Target, an HD domain-containing protein from an Actinomycetota bacterium: MSKISHLAKRFVLSLVPAQVQEIERQWVHSVLTPSEFDLWNKMMAQDRRHSVLVGRRFVKYRPSSNSSEIAGALLHDVGKSAARLGTLARVIATLVGSRTNRFRQYHDHEAIGAAMLRSIGSDEITIVMVEGSCVGELKNALNRADDI

Starting nanobody, numbered sequentially along the chain: QVQLVESGGGLVQAGGSLRLSCAASGNLRGLNIMGWYRQTPGSQRELVATIIMGSRNSAGNTNYVDSVKGRFTISGDNAKNTVYLQMSSLKPEDTAVYYCNLVKINIADLTEYNYWGQGTQVTVSS

Co-folded model of the target and the binder:
């Protein structure tokens, strides 16, 4: 009895932080291209909330960041939502997955996300950040932002 | 430390057109929402239109009060940090002082900063 009530309470509390505030959504809308925003909206609510937290922390750690870099921070987990994306994105995810044959696919979502962004014409820096292949201060800022 | 400079007000006959401009300068780092409010004597300022500046997505980046939809168009020039209000099919009830507004939001902590212009008179004669 108390074990079930405890789990129900934890489940309810975990749902509350999943909300993106309207001003945060307007910010995301202004940073992303129309096609990028469509992808972001198809993400799970918890993933959208996480992406916003990462994006805001990224701007904090890199105040000179531009929209393409901020887009990379916002979309870094977009590959996790492959099953909810359109037919083209699912085909890309399948092709990327079939080429990933080492280390049990622990990098698959990064490669999938990068391929999705290439298919919609995202800026190269956005793609490189989502792919996990950026370096230097950009990589450091993204890692700090994602270390939640 | 943002300055707003409005221009383009004046006297116009009903049915006519005017274009308002507002140029922003100073520290514009952050999310910038610009637009216009209007005020008649004895009333509070009424929202007219807003635009999110610097947006890479134009769908849904503007907002209008119902009384001006289809007659007024807000637009921005991000390179000049300038917003425009094209006012068409003007009516005597559009007569007011029009104020440029800029809300700057620091995305890291969501702090809001609110800036106002000095206002420009628009008078629509019948």

All structures and binding changes here are computed, and none was measured in the lab.

## Candidate 1: I105T

The starting nanobody is the first template. Its Ile105, in CDR3, rests against target Ile23. Is I105T likely to make the binder stickier?

Prediction: No, likely far less sticky, with no reliable pose. The smaller, more polar threonine may give Ile23 too little hydrophobic cover in this setting. The template stays.

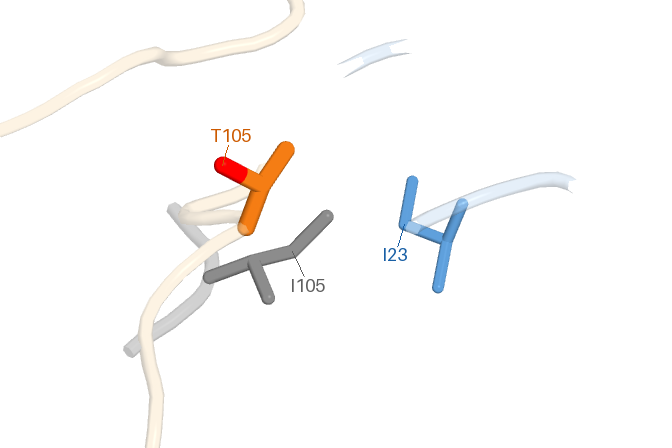
I105T near target Ile23, with the old side chain gray, the new one orange and target residues blue. Each close-up shows one of several predicted models, with close polar atoms joined by dashes; the text counts only contacts that most of the models share.

## Candidate 2: D109S

Binder Asp109, in CDR3, only grazes target Arg56. How would you describe the impact of D109S on binding?

Prediction: Negligible, most likely. Serine grazes Arg56 too, suggesting that the negative charge contributes little. The mutation is not kept.

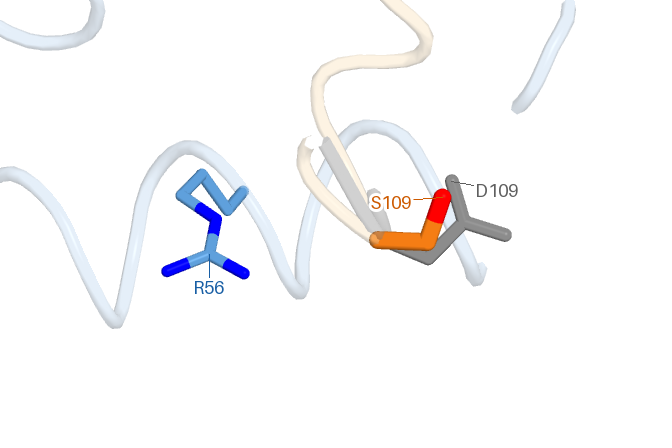
D109S near target Arg56.

## Candidate 3: N57K, D109F, L110R

Binder Asn57, in CDR2, hydrogen-bonds to target His29 and leans on it and Pro34. Binder Asp109 brushes target Arg56, while Leu110 lies against target Glu24 and Arg56. With N57K, D109F and L110R, how would affinity compare with the template's?

Prediction: Much lower, and no dependable pose emerges. Placing an arginine beside target Arg56 could cause repulsion, but no mutation can be singled out. All are dropped.

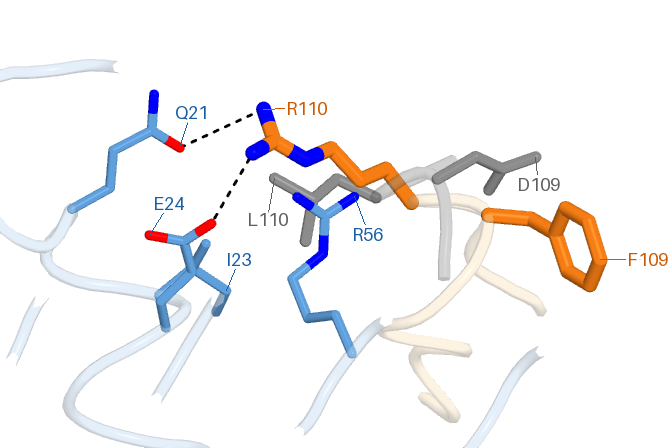
L110R and D109F near target Gln21, Ile23, Glu24 and Arg56.

## Candidate 4: S55Y

Binder Ser55, in CDR2, touches target Ser30. Is S55Y deleterious to binding?

Prediction: No, it is advantageous. Tyrosine hydrogen-bonds to target Trp27 and contacts Trp27, Ser30, Val31 and Ile70, so its ring probably helps by covering this largely hydrophobic patch. Binder Asn57 shifts from target Pro34 toward Ser30 and the Leu32 backbone. This becomes the template.

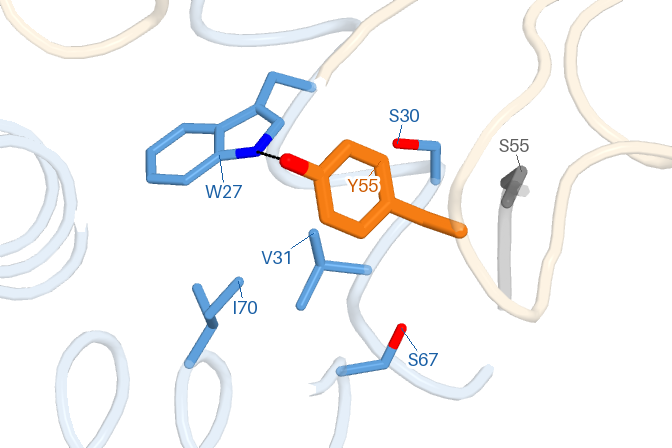
S55Y near target Trp27, Ser30, Val31, Ser67 and Ile70.

## Candidate 5: R29Y, N57D, L110P

Binder Arg29, in CDR1, hydrogen-bonds to the backbone of target Pro63. Binder Asn57 bonds to the target backbone at His29, Ser30 and Leu32, and Leu110 touches target Ile23, Glu24 and Arg56. Are R29Y, N57D and L110P likely to hurt the interaction?

Prediction: Yes, badly, leaving no trustworthy pose. Aspartate lacks asparagine's side-chain hydrogen-bond donor, and proline could distort CDR3, though neither is tested alone. The template stays.

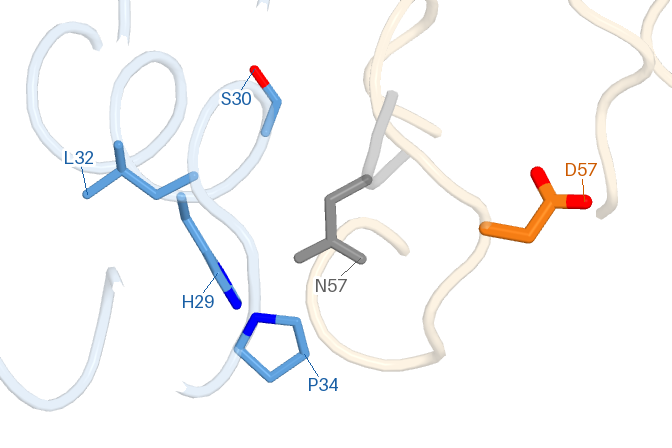
N57D near target His29, Ser30, Leu32 and Pro34.

## Candidate 6: R29K, I33T, L110V

Binder Arg29 meets target Pro63, Ile33 in CDR1 skims target Ile23, and Leu110 spans target Ile23, Glu24 and Arg56. Are R29K, I33T and L110V likely to make the binder stickier?

Prediction: No, likely far less sticky, and the pose becomes uncertain. Shrinking both hydrophobic side chains near Ile23 may loosen the fit, but the cause is unresolved. None is kept.

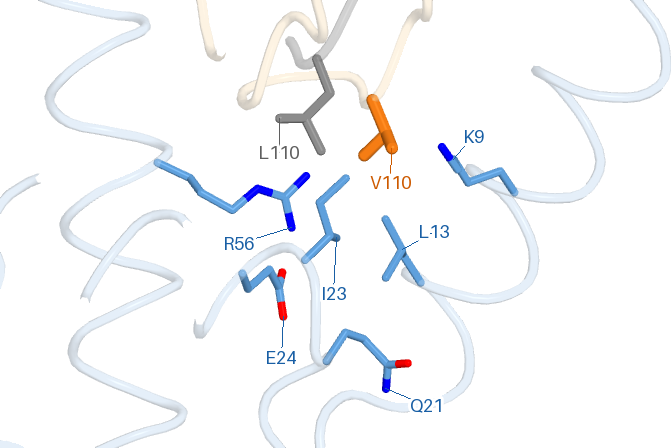
L110V near target Ile23, Glu24 and Arg56.

## Candidate 7: R29L, I52F, S58I

Binder Arg29 bonds to target Pro63. In CDR2, Ile52 rests on target Gln26, and Ser58 just reaches target Ser30. How would you describe the impact of R29L, I52F and S58I?

Prediction: Strongly negative, most likely. Binder Leu29 touches Pro63 without the hydrogen bond, Phe52 contacts target Ile23 and Gln26, and Ile58 has no lasting contact. Binder Arg56 loses its salt bridge to target Glu36, and Tyr55 and Asn57 no longer rest on Ser30. The added bulk may displace CDR2. The template stays.

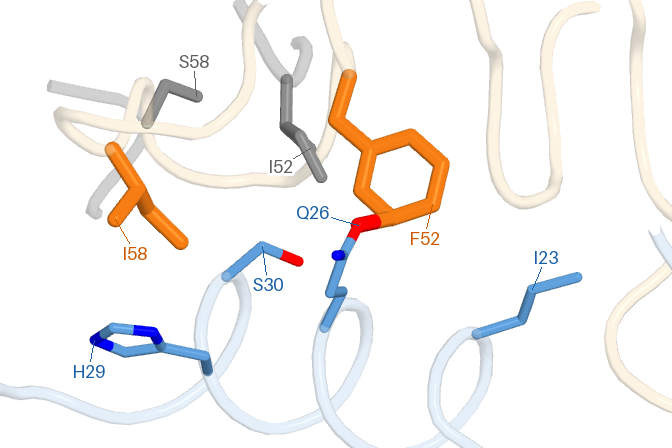
I52F and S58I near target Ile23, Gln26, His29 and Ser30.

## Candidate 8: Y55D

Binder Tyr55 covers target Trp27, Ser30, Val31 and Ile70. Imagine a binder that differs only by Y55D. How would its affinity compare?

Prediction: Lower than the template's. The pose shifts, and aspartate hydrogen-bonds to target Ser67 and the Ser30 backbone, while binder Asn57 loses its bonds to target Ser30 and Leu32. The new polar contacts apparently cannot make up for these and the ring. Tyrosine stays.

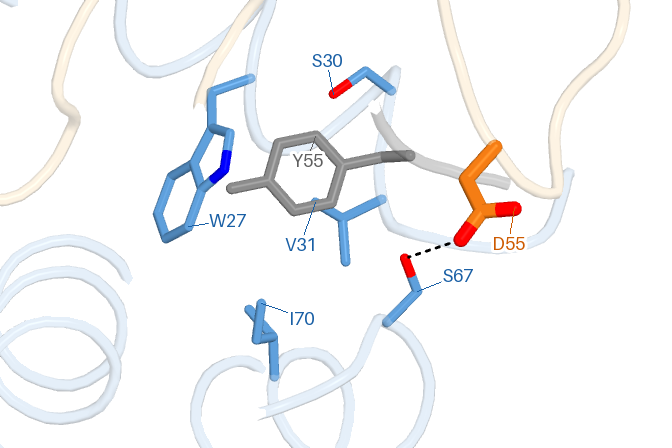
Y55D near target Trp27, Ser30, Val31, Ser67 and Ile70.

## Candidate 9: Y55W, R56H, D109E

Binder Tyr55 bonds to target Trp27, and Asp109 grazes target Arg56. The binder's own Arg56, in CDR2, forms salt bridges with target Glu36 and Asp123 and hydrogen bonds with Val31, Ser67 and Ser68. Are Y55W, R56H and D109E deleterious?

Prediction: Yes, severely, with no credible pose. Histidine, shorter and mostly uncharged, probably cannot sustain the salt bridges, although the other mutations may contribute. All are discarded.

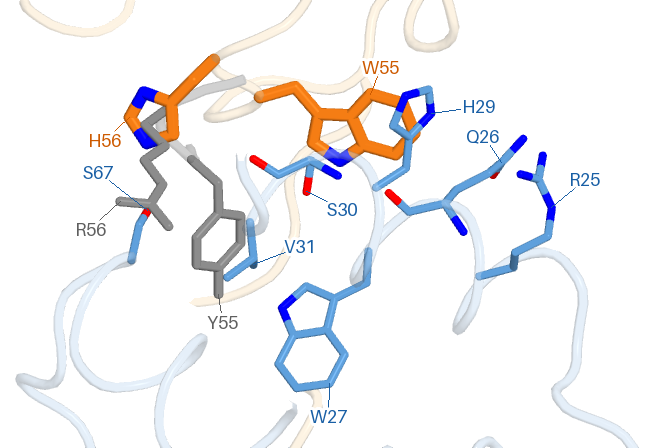
R56H and Y55W near target Trp27, Ser30, Val31 and Ser67.

## Candidate 10: Y55I, I105V, L110N

Binder Tyr55 lies on the patch around target Trp27, while Ile105 and Leu110 both touch target Ile23. Would Y55I, I105V and L110N hurt the interaction?

Prediction: Yes, greatly, and the binder has no clear placement. Losing the ring while thinning the hydrophobic cover on Ile23 is a plausible cause. The template stays.

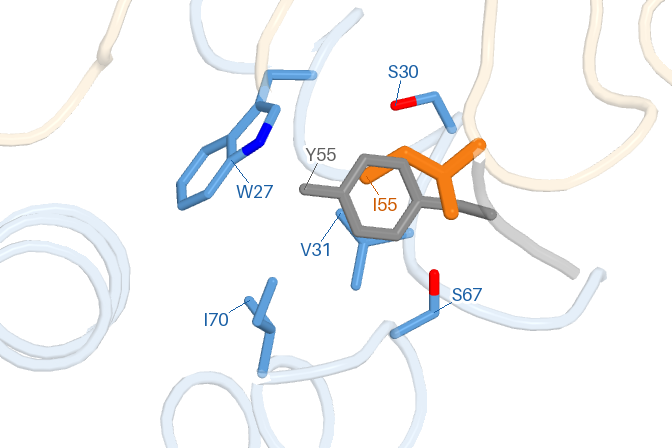
Y55I near target Trp27, Ser30, Val31, Ser67 and Ile70.

## Candidate 11: Y55L, R56T, L110N

Binder Tyr55 contacts target Trp27, binder Arg56 pairs with target Glu36 and Asp123, and binder Leu110 rests on target Ile23, Glu24 and Arg56. Are Y55L, R56T and L110N likely to make the binder stickier?

Prediction: No, likely far less sticky, without a reliable pose. Threonine cannot form salt bridges, which may matter, but all the mutations disturb established contacts. None is carried forward.

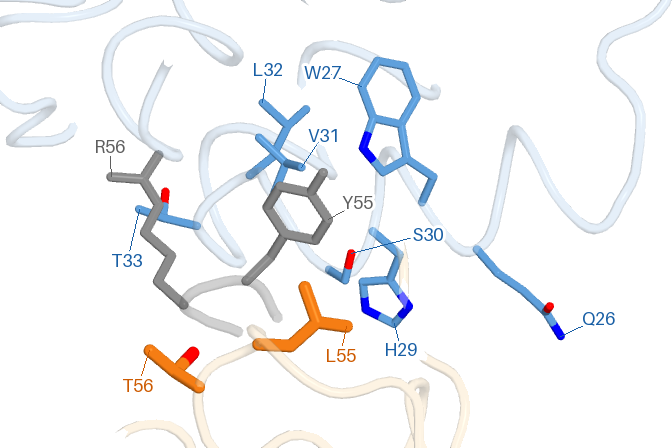
R56T and Y55L near target Trp27, Ser30, Val31 and Leu32.

## Candidate 12: R29Y

Binder Arg29 touches target Pro63 and hydrogen-bonds to its backbone. How would you describe the impact of R29Y alone?

Prediction: Negligible, most likely. Tyrosine rests on Pro63 without the hydrogen bond, which therefore seems dispensable. This points toward N57D, L110P or the combination as the trouble in candidate 5. The template keeps arginine.

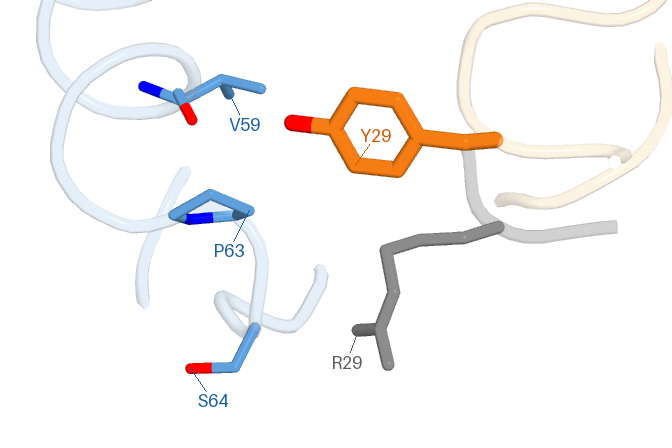
R29Y near target Val59, Pro63 and Ser64.

## Candidate 13: Y55V

Binder Tyr55 bonds to target Trp27 and extends to Val31 and Ile70. With only Y55V changed, how would affinity compare?

Prediction: Much lower than the template's, with no dependable pose. Hydrophobicity alone seems insufficient. Since the smaller serine supports a pose, valine's branching near the backbone may be the difficulty. Tyrosine stays.

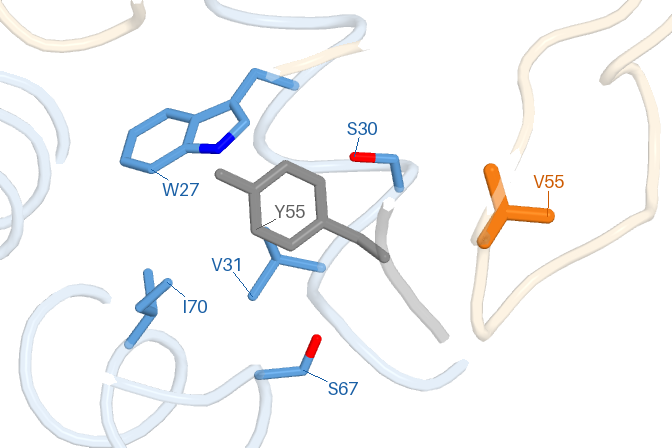
Y55V near target Trp27, Ser30, Val31, Ser67 and Ile70.

## Candidate 14: I107F

Binder Ile107, in CDR3, sits against target Trp27, and its backbone bonds to target Arg56. Is I107F deleterious?

Prediction: No, it is neutral. Phenylalanine preserves both contacts and also reaches target Val59. The site appears to have room for a ring without rewarding it. The template stays.

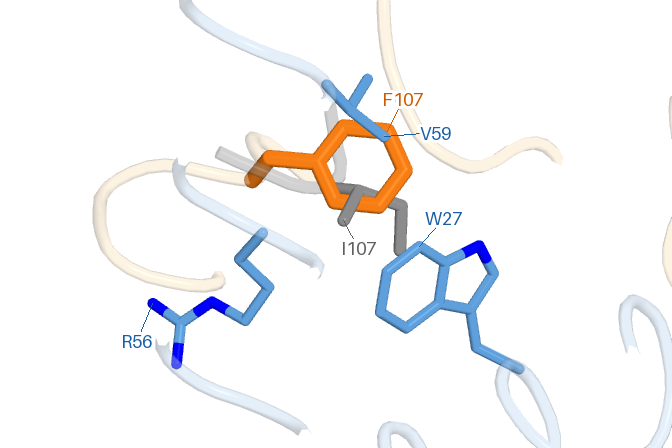
I107F near target Trp27, Arg56 and Val59.

## Candidate 15: V103K

Binder Val103, in CDR3, has no lasting contact with the target. Is V103K likely to hurt the interaction?

Prediction: No, it should actually help. Lysine makes no stable target contact either, and binder Tyr55 loses touch with target Ile70, so the contacts do not explain the gain. This becomes the template.

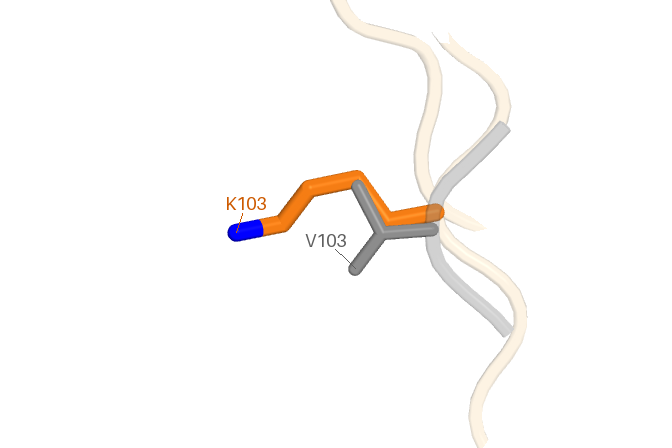
V103K, with no target residue close enough to be drawn.

## Candidate 16: L31F, Y55S, I105T

Binder Leu31, in CDR1, touches target Ile23 and Trp27. Binder Tyr55 covers target Trp27, Ser30 and Val31, and Ile105 rests on target Ile23. Are L31F, Y55S and I105T likely to make the binder stickier?

Prediction: Yes, likely stickier. Binder Phe31 spans target Ile23, Gln26 and Trp27, Ser55 touches Ser30, and Thr105 holds on to Ile23. Binder Asn57 returns to target His29 and Pro34, and Ala59 regains a backbone bond to His29. The phenylalanine ring may supply cover that the smaller residues give up, which could explain why I105T is now tolerated, but no mutation is isolated. This becomes the template.

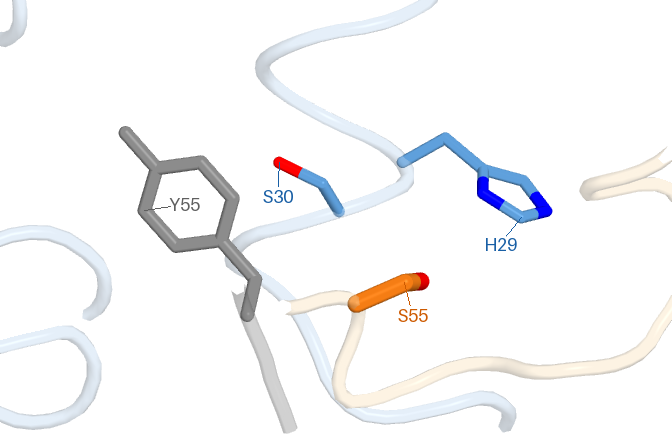
Y55S near target His29 and Ser30.

## What the target wants from a binder

Candidate 16 is the best overall, with a confidently modelled interface and predicted binding far better than the start's. It carries L31F, V103K and I105T, with position 55 back to serine.

Final sequence: QVQLVESGGGLVQAGGSLRLSCAASGNLRGFNIMGWYRQTPGSQRELVATIIMGSRNSAGNTNYVDSVKGRFTISGDNAKNTVYLQMSSLKPEDTAVYYCNLKKTNIADLTEYNYWGQGTQVTVSS

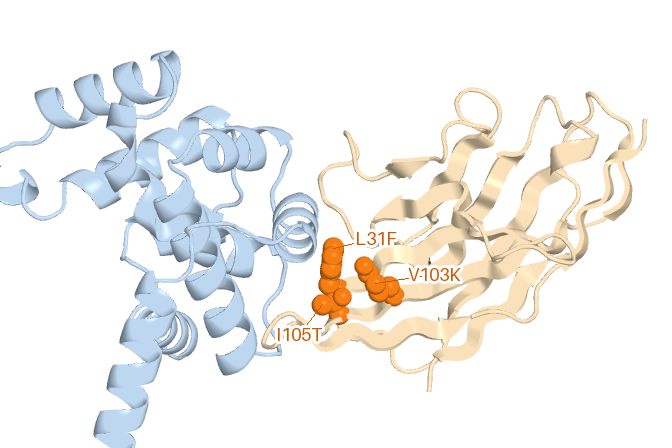
The final complex, with the target pale blue, the binder pale orange and side chains that differ from the start as orange spheres.

The predictions favor hydrophobic cover over target Ile23 and Trp27, provided by binder Phe31 and by isoleucine or phenylalanine at 107. Threonine at 105 fares badly alone and is accepted only in the final combination. Lysine is favored at 103 for unexplained reasons.

In CDR2, they favor keeping binder Arg56 to pair with target Glu36 and Asp123, and Asn57 beside target His29. In CDR3, Leu110 rests on target Glu24 and Arg56, while the backbone at 107 and 108 bonds to that arginine. Every candidate replacing binder Arg56, Asn57 or Leu110 is predicted to bind far worse, though each has other mutations too.

Position 55 suits tyrosine, or serine in the final setting. The predictions discourage aspartate or valine there and, less certainly, added bulk at 52 and 58. Positions 29 and 109 look more forgiving, accepting tyrosine and serine respectively with little predicted change.